The target was a YraN family protein from Methanomicrobiales archaeon HGW-Methanomicrobiales-4.

Target sequence: MTAGPEYLNRRAAGYIARDLLIKQGFEVVRVAERHSTTRTGFHLIAWNDQSGVIFIRVRGSRIRRTSCSLQEELSLLCAHVLTRRYPGELQYWVRDGDTWTRYRIYAGGAVRIPEAGSDIR

Starting minibinder sequence: EYLKIKIKSDKFELVEDKAKLVRDEDGNPKYLEFKVRNKDTGEVATVRAFLDKNGNVKFWIVDPEQPDIPELEQAIQEAVAEALAQ

Co-folded model of the target and the binder:
């Protein structure tokens, strides 16, 4: 029952990601944590008028120790893409401090999505 | 620490023919890091590649998106498998 630091950090990152998507005009559905870890492989489903559906797995990286390394989680996500035939794109959002690194997931690996709308002009 | 690496691809070439071996805190191999260039566009990507628990090569690219990902995926898998067999 007691939630650990990793769970709380990931849950907070998930809400932050949801809020960012909402500000960008996406409709967002958040998936209950137990379903995202055992059945779906993602935490958020998002779409808007101009984009197809995207599925997002969120990782909080503020915790010094985690139960699953980035490489292990990438491997699990790649397996999900290979086996589950998502009706949209699977993305992996990794939070580091106040910034996000986003990846598009393929069966063999992940590719970084360039950040659009950077606050750097 | 570096390993010799070669890539066999019509579309991609290595920036250098070596990969940096990155180790974790326990000294175990964590991933190989190397750079590939798309011959058609000139774009360079930094690849980090590793073996998953089943022995399959996985990777992530930390630089700008590459348009020919399926072809790059195959080339990376072959290059890393050969490098690790040394």
């Amino acid at each position: 029952m007691t939630a650990g630091p990793e769970y709380l950090n990931r849950r907070a990152a998930g809400y932050i990601a949801r809020d960012l998507l909402i500000k960008q005009g996406f409709e967002v559905v958040r998936v209950a944590e137990r379903h995202s870890t055992t059945r779906t492989g993602f935490h958020l489903i998002a779409w808007n008028d101009q984009s197809g559906v995207i599925f997002i797995r969120v990782r909080g990286s503020r915790i010094r120790r985690t139960s699953c390394s980035l490489q292990e989680e990438l491997s699990l996500l790649c397996a999900h893409v290979l086996t589950r035939r998502y009706p949209g794109e699977l993305q992996y959002w990794v939070r580091d401090g106040d910034t996000w690194t986003r990846y598009r997931i393929y069966a063999g690996g992940a590719v970084r999505i360039p950040e659009a709308g950077s606050d750097i002009r | 620490e570096y390993l010799k690496i070669k890539i066999k691809s019509d579309k991609f070439e290595l920036v250098e023919d070596k990969a940096k071996l990155v180790r974790d805190e326990d000294g175990n191999p964590k991933y190989l890091e190397f750079k590939v260039r798309n011959k058609d566009t000139g774009e360079v990507a930094t690849v980090r590649a590793f073996l998953d628990k089943n022995g399959n090569v996985k990777f992530w690219i930390v630089d700008p998106e590459q348009p020919d990902i399926p072809e790059l995926e195959q080339a990376i898998q072959e290059a890393v498998a050969e490098a690790l067999a040394q």

Every structure and effect reported here came from computational prediction, not measurement.

Round 1 made the binder replacements Phe59→Tyr/Ile69→Val. Phe59 had formed backbone hydrogen bonds with target Gly108 and Ala110, and Ile69 had rested against target Tyr106 and Val111. The pair was predicted to be strongly stabilizing for binding and became the baseline. In a shifted pose, Tyr59 met target Ser75 and hydrogen-bonded to the backbone of Gln71, while Val69 kept Tyr106. Binder Trp60 took over the pairing with Gly108, suggesting that the strand had slid along the target. The new hydroxyl may have favored this arrangement, although neither replacement was tested alone.

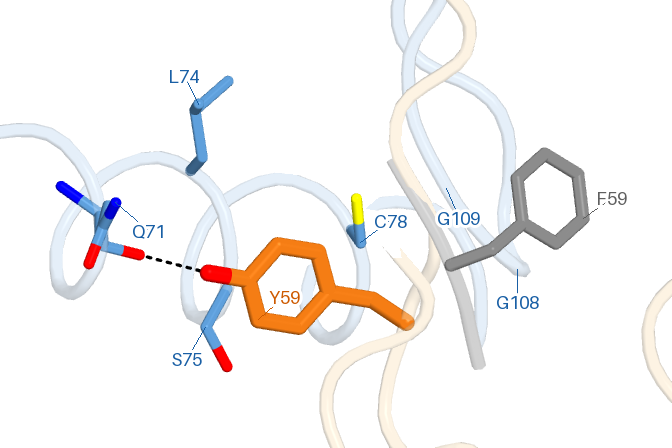
Phe59→Tyr near target Gln71, Ser75 and Gly108, with the old binder overlaid on the new pose, the old side chain gray, the new one orange and target residues blue. Only one of the repeated predictions is pictured each time, with dashes for its possible hydrogen bonds; the text counts only contacts that most of the models share.

Round 2 introduced Lys30→Asp/Trp60→Phe. Lys30 had only grazed target Gln71, whereas Trp60 had lain across target Tyr106 and the stretch from Gly108 to Val111. Predicted binding fell far below the baseline. The variant could not be placed reliably. This particular pose may have depended on the large indole ring, but the two effects were not separated.

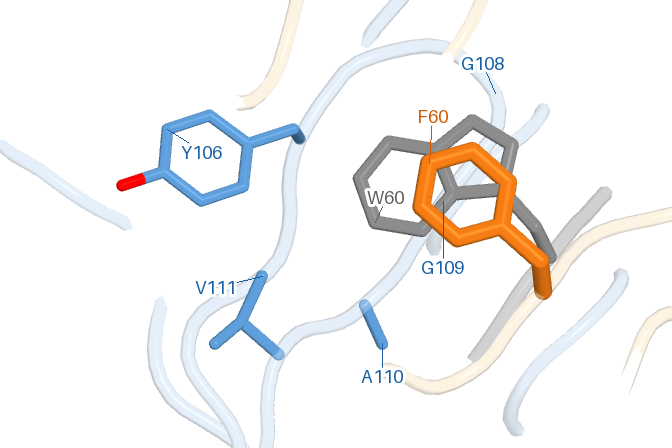
Trp60→Phe beside target Tyr106, Gly108, Ala110 and Val111.

Round 3 combined Lys30→Ala/Asp63→Ile/Glu65→His. Lys30 had skimmed target Gln71, and the loop residues Asp63 and Glu65 had formed salt bridges with target Arg112 and Arg104, respectively. Computed affinity was greatly diminished. No dependable binding mode emerged, plausibly because the loop had lost the negative charges that complemented these arginines.

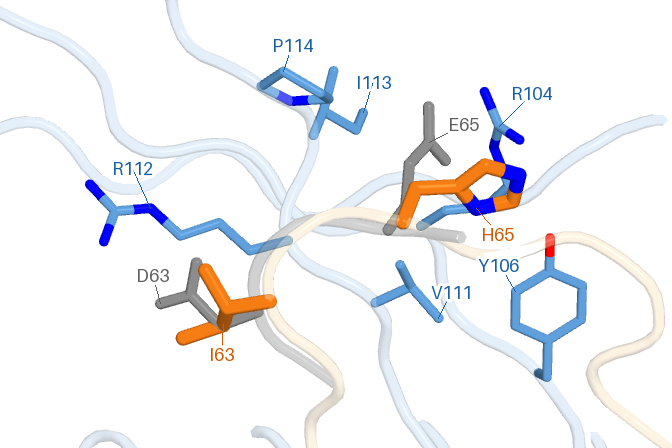
Glu65→His and Asp63→Ile near target Arg104, Val111 and Arg112.

Round 4 tested Leu21→Val/Lys30→Asp/Val62→Glu. Leu21 had made no lasting target contact, Lys30 had brushed target Gln71, and Val62 had paired through its backbone with target Ala110 and Arg112. The replacements left a stronger predicted binder, and all three entered the baseline. Val21 stayed off the interface, Asp30 hydrogen-bonded to Gln71 through both backbone and side chain, and Glu62 hydrogen-bonded to target Tyr103.

The pose shifted again. Binder Tyr59 now paired with target Gly108 and Ala110, Trp60 moved among target Leu70, Leu74 and Tyr103, and Phe50 reached Leu74. Carboxylates readily accept hydrogen bonds from amide and phenol groups, which may explain the gain, though no single replacement could be credited.

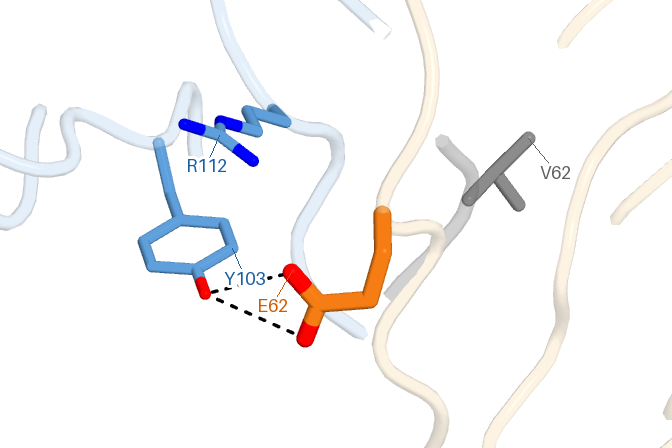
Val62→Glu near target Tyr103 and Arg112, with the old binder overlaid on the new pose.

Round 5 applied Lys58→Val/Glu62→Asn. Lys58 had leaned on target Cys78 and Gly108, and Glu62 had bonded to target Tyr103. As a binder, the variant was presumably far inferior to the baseline. Its position on the target was uncertain. Both new side chains were shorter and uncharged, and may have been unable to reach the former partners.

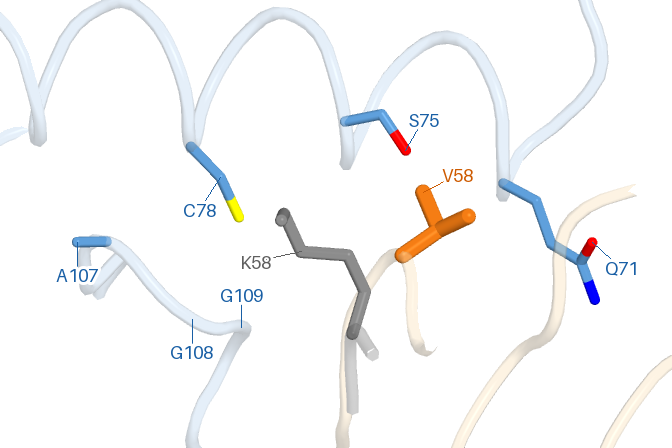
Lys58→Val near target Cys78 and Gly108, with the variant overlaid on the earlier pose.

Round 6 comprised Leu3→Ile/Gln66→Glu/Pro67→Lys, at positions without persistent target contacts. The set was predicted to be neutral for binding and was not kept. Glu66 only grazed target Val111, and the other two remained clear, so the new charges probably had little to act on.

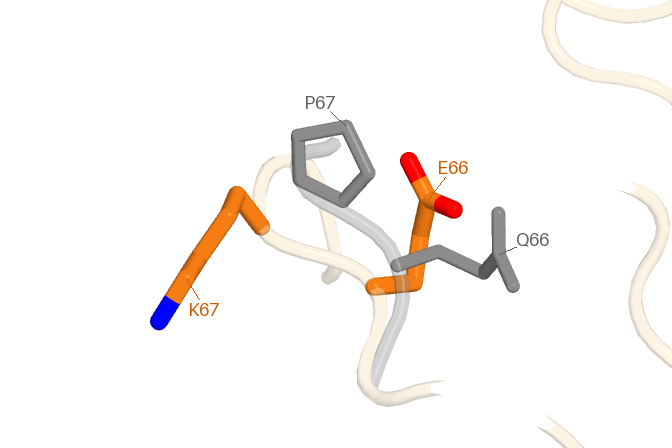
Gln66→Glu and Pro67→Lys, with no target residue close enough to be drawn.

Round 7 introduced Tyr59→Arg/Glu65→Gln/Val69→Trp. Tyr59 had covered target Gly108 through Ala110, Glu65 had formed a salt bridge with target Arg104, and Val69 had touched target Tyr106 and Val111. Modelled binding dropped sharply relative to the baseline. No trustworthy complex was obtained. Removing an aromatic ring from the glycine-rich turn, neutralizing the salt bridge or crowding the valine's site could each have contributed.

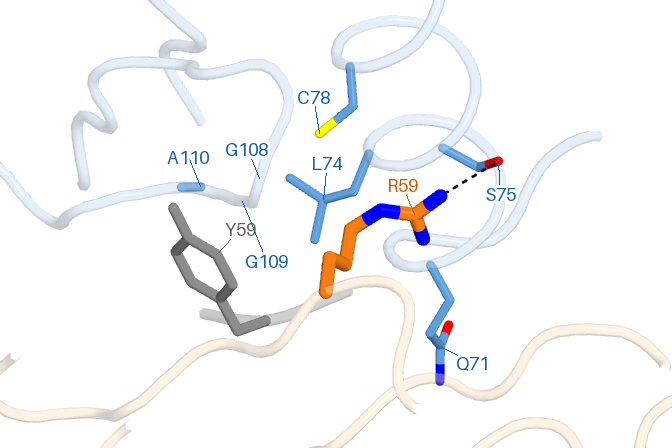
Tyr59→Arg near target Leu74, Gly108, Gly109 and Ala110.

Round 8 made Trp60→Phe/Pro64→Ala/Glu73→Ser. Trp60 had sat among target Leu70, Leu74, Tyr92, Tyr103 and Ala110. Pro64 had skimmed target Arg112 and Pro114, and Glu73 had hydrogen-bonded to the backbone of target Gly108. Predicted affinity was retained, and the baseline was unchanged. Phe60 kept the hydrophobic contacts apart from Tyr92, Ala64 stayed peripheral, and Ser73 lost the hydrogen bond. A smaller aromatic ring apparently sufficed here, whereas round 2 had placed it in a baseline where position 60 faced a different surface.

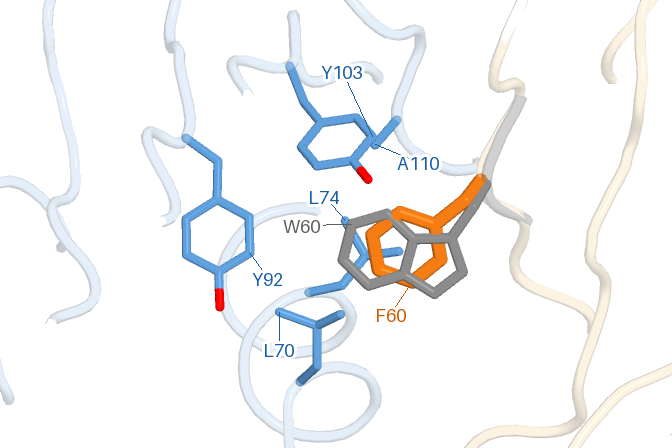
Trp60→Phe among target Leu70, Leu74, Tyr92, Tyr103 and Ala110.

Round 9 paired Pro29→Ile/Trp60→Phe. Pro29 had lacked a regular target partner, while Trp60 had occupied the hydrophobic patch around target Leu74. The pair left an equally good predicted binder and was not adopted. Ile29 remained off the interface, and Phe60 again gave up only target Tyr92, suggesting that this contact was dispensable.

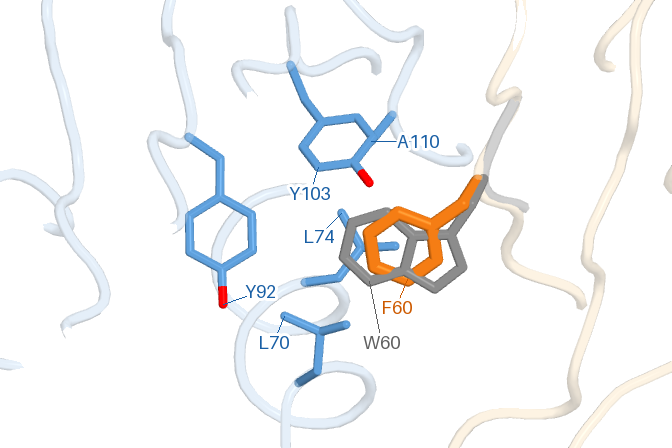
Trp60→Phe facing target Leu70, Leu74, Tyr92 and Tyr103.

Round 10 tested Phe50→Tyr/Lys53→Glu/Asp63→Glu. Phe50 had pressed against target Gln71 and Leu74, Lys53 had formed a salt bridge with target Glu72, and Asp63 had lightly touched target Val111 and Arg112. In predicted binding, the variant was much inferior to the baseline. Tyr50 kept only Gln71, neither glutamate engaged the target, and binder Asp30 lost its backbone bond to Gln71. The charge reversal likely turned attraction to Glu72 into repulsion, and the loss of Leu74 may have added to the cost.

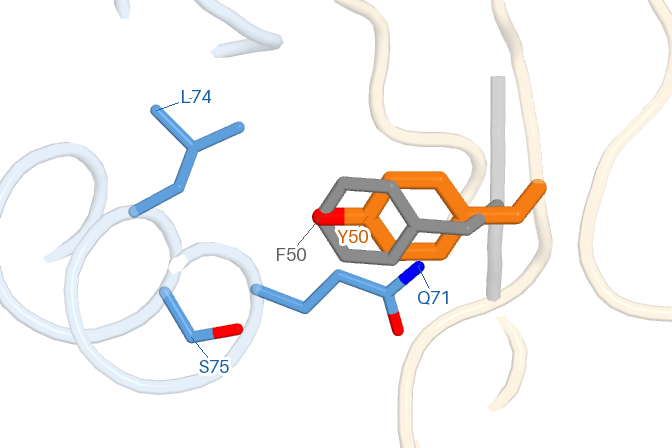
Phe50→Tyr beside target Gln71, Leu74 and Ser75.

Round 11 combined Trp60→Met/Glu62→Tyr/Val69→Phe. Trp60 had filled the patch around target Leu74, Glu62 had bonded to target Tyr103, and Val69 had met target Tyr106 and Val111. The combination was predicted to be strongly destabilizing for binding. Its placement was too uncertain to assign contacts. Flexible methionine may have substituted poorly for a ring, and the bulkier residues at 62 and 69 may not have fitted.

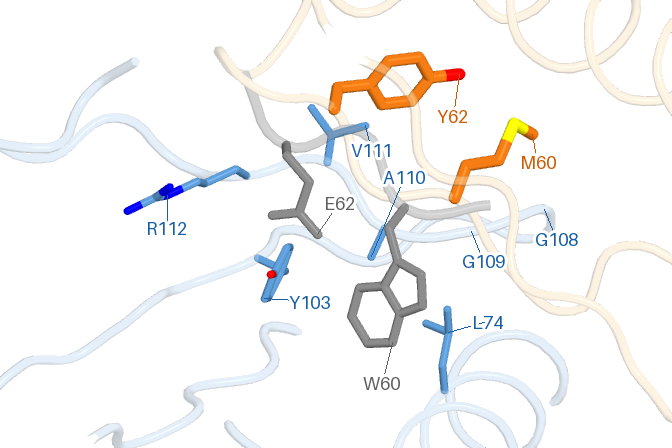
Trp60→Met and Glu62→Tyr near target Leu74, Tyr103 and Ala110, with the variant overlaid on the earlier pose.

Round 12 applied Pro64→Val/Glu73→Ser. Pro64 had bordered target Arg112 and Pro114, and Glu73 had bonded to the backbone of target Gly108. Computed binding was flat against the baseline, which stood. Val64 remained marginal, Ser73 only brushed Gly108, and binder Tyr59 lost its packing against target Ala110. As in round 8, the hydrogen bond from position 73 appeared to matter little.

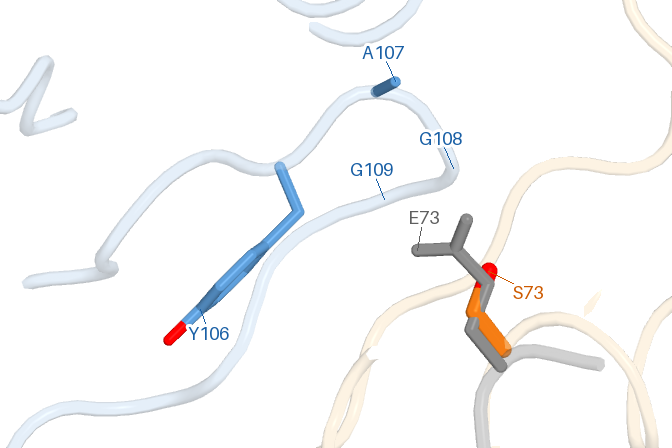
Glu73→Ser near target Tyr106, Ala107 and Gly108.

Round 13 introduced Asp30→Trp/Pro64→Trp. Asp30 had held target Gln71 through backbone and side chain, while Pro64 had grazed target Arg112 and Pro114. Predicted affinity was diminished versus the baseline. Trp30 lay against target Ser67 and Gln71 and kept the backbone bond, but lost the side-chain bond. Because Trp64 stayed peripheral, position 30 was the likelier cause, with added bulk failing to compensate for a specific polar contact.

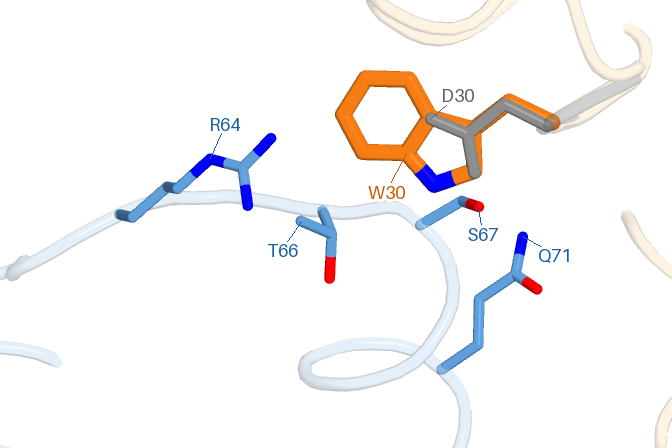
Asp30→Trp near target Arg64, Ser67 and Gln71.

Round 14 made Gln66→Glu/Leu84→Phe, at loop and helix positions with no sustained target contact. The result was an equally good binder in the prediction and was not carried forward. Neither new residue engaged the target, which probably accounted for the lack of effect.

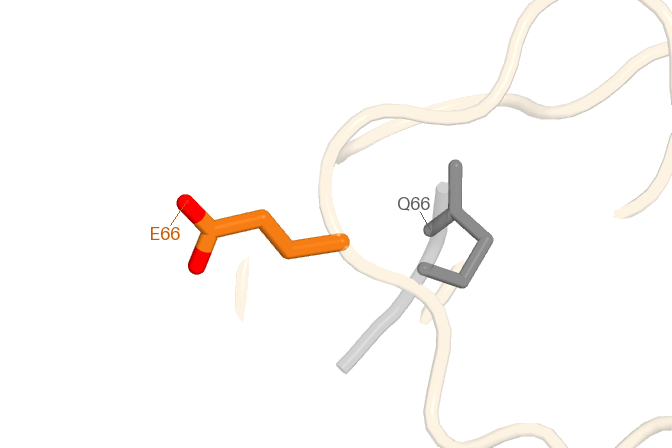
Gln66→Glu, with no target residue near enough to be shown.

Round 15 tested Pro29→Ile/Pro64→Val. Pro29 had stood clear of the target, and Pro64 had skimmed target Arg112 and Pro114. The variant was expected to bind on par with the baseline, which remained in place. Ile29 found no partner, and Val64 only brushed target Val111 and Arg112. Neither loop seemed to need proline's rigidity at these positions.

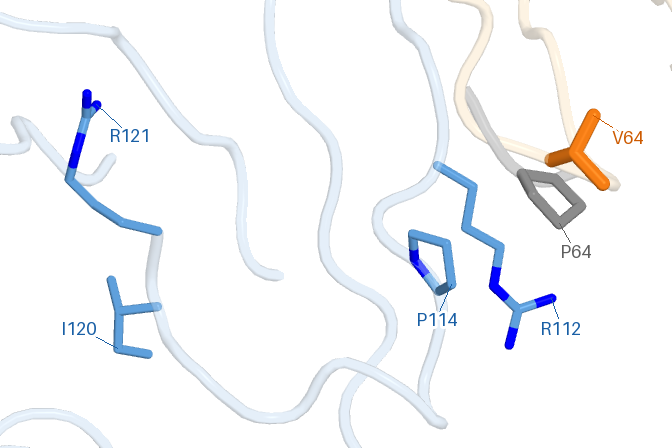
Pro64→Val near target Arg112 and Pro114.

Round 16 comprised Asp52→Lys/Asp63→Glu/Glu65→Ala. Asp52 had grazed target Ser75, Asp63 had bordered target Val111 and Arg112, and Glu65 had formed the salt bridge with target Arg104. The set was computed to be severely destabilizing for binding. Lys52 gained a hydrogen bond to Ser75, but Glu63 disengaged and Ala65 could not bridge to Arg104. Binder Asp30 also lost its bonds to target Gln71, and Phe50 left target Leu74. These losses on both sides of the interface probably outweighed the gain.

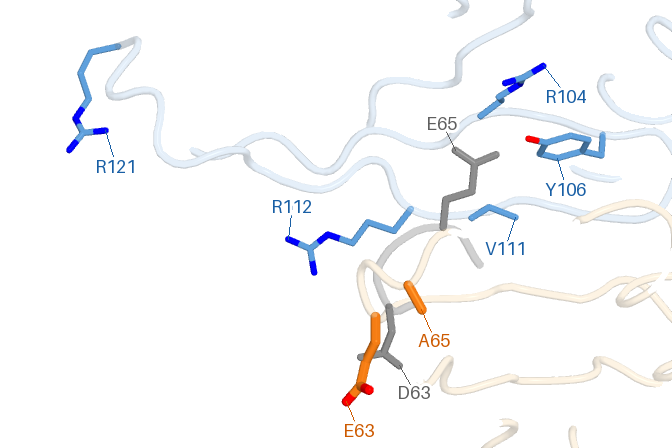
Glu65→Ala and Asp63→Glu near target Arg104, Val111 and Arg112.

Round 17 paired Phe50→Met/Tyr59→Phe. Phe50 had contacted target Gln71 and Leu74, and Tyr59 had lain along target Gly108 through Ala110. Predicted binding was far down from the baseline. Met50 lost Leu74, Phe59 kept the backbone pairing but no longer rested on Ala110, and binder Asp30 released Gln71. Since packing on Ala110 had been lost harmlessly in rounds 8 and 12, the weaker hold on the target helix was the likelier explanation.

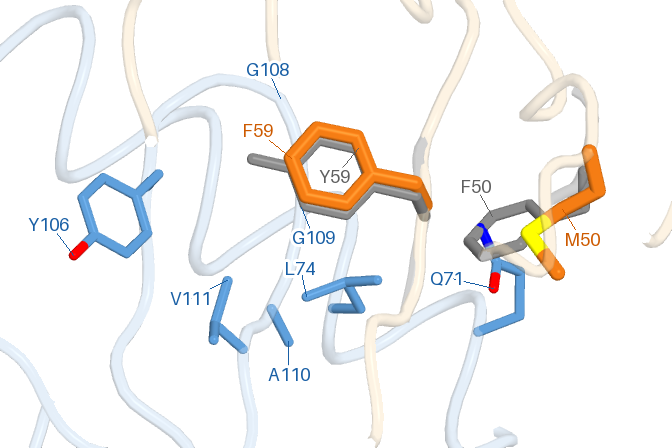
Tyr59→Phe and Phe50→Met near target Gln71, Leu74, Gly108 and Ala110.

Round 18 introduced Glu25→Val/Phe50→Val/Glu65→Asp. Glu25 had lain away from the interface, Phe50 had touched target Gln71 and Leu74, and Glu65 had engaged target Arg104 and Val111. Modelled affinity was much reduced. Val25 stayed clear, and Asp65 preserved the salt bridge while trading Val111 for target Pro114. Val50 missed Leu74, and binder Asp30 again lost its bonds to Gln71. The recurrence suggested that Phe50 helped seat the binder against the target helix, although it was never replaced alone.

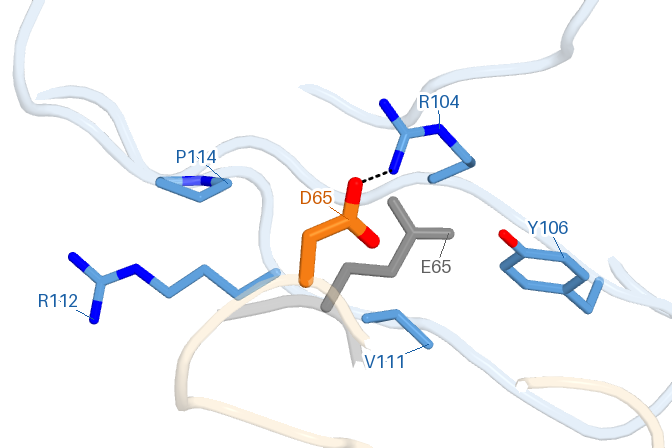
Glu65→Asp near target Arg104, Val111 and Pro114.

The best design was that of round 4, carrying Leu21→Val/Lys30→Asp/Phe59→Tyr/Val62→Glu/Ile69→Val. Its interface was modelled with confidence, and its predicted binding far exceeded that of the start.

Final sequence: EYLKIKIKSDKFELVEDKAKVVRDEDGNPDYLEFKVRNKDTGEVATVRAFLDKNGNVKYWIEDPEQPDVPELEQAIQEAVAEALAQ

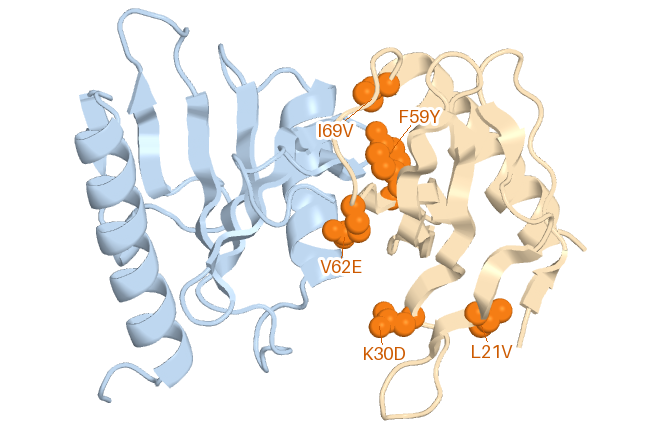
The final complex, with the target pale blue, the binder pale orange and side chains that differ from the start as orange spheres.

The predictions favored a binder strand whose Tyr59 and Ile61 paired through their backbones with target Gly108, Ala110 and Arg112. Beside it, they favored an aromatic ring at binder position 60, tryptophan or phenylalanine in this pose, for the patch around target Leu70, Leu74 and Tyr103. Phe50 against target Gln71 and Leu74, Lys58 against target Cys78, and a compact Val69 against target Tyr106 and Val111 completed the packing. The preferred polar pairs were binder Asp30 with target Gln71, Glu62 with Tyr103, Glu65 with Arg104, and Lys53 with Glu72.

Binder positions 3, 29, 66, 67, 73 and 84 tolerated the replacements tried, and position 64 accepted alanine or valine. The predictions argued against replacing Phe50, removing or reversing the paired charges, shortening Lys58, and placing large rings at positions 30, 62 or 69. Because every round combined replacements, these preferences for individual positions remained inferences.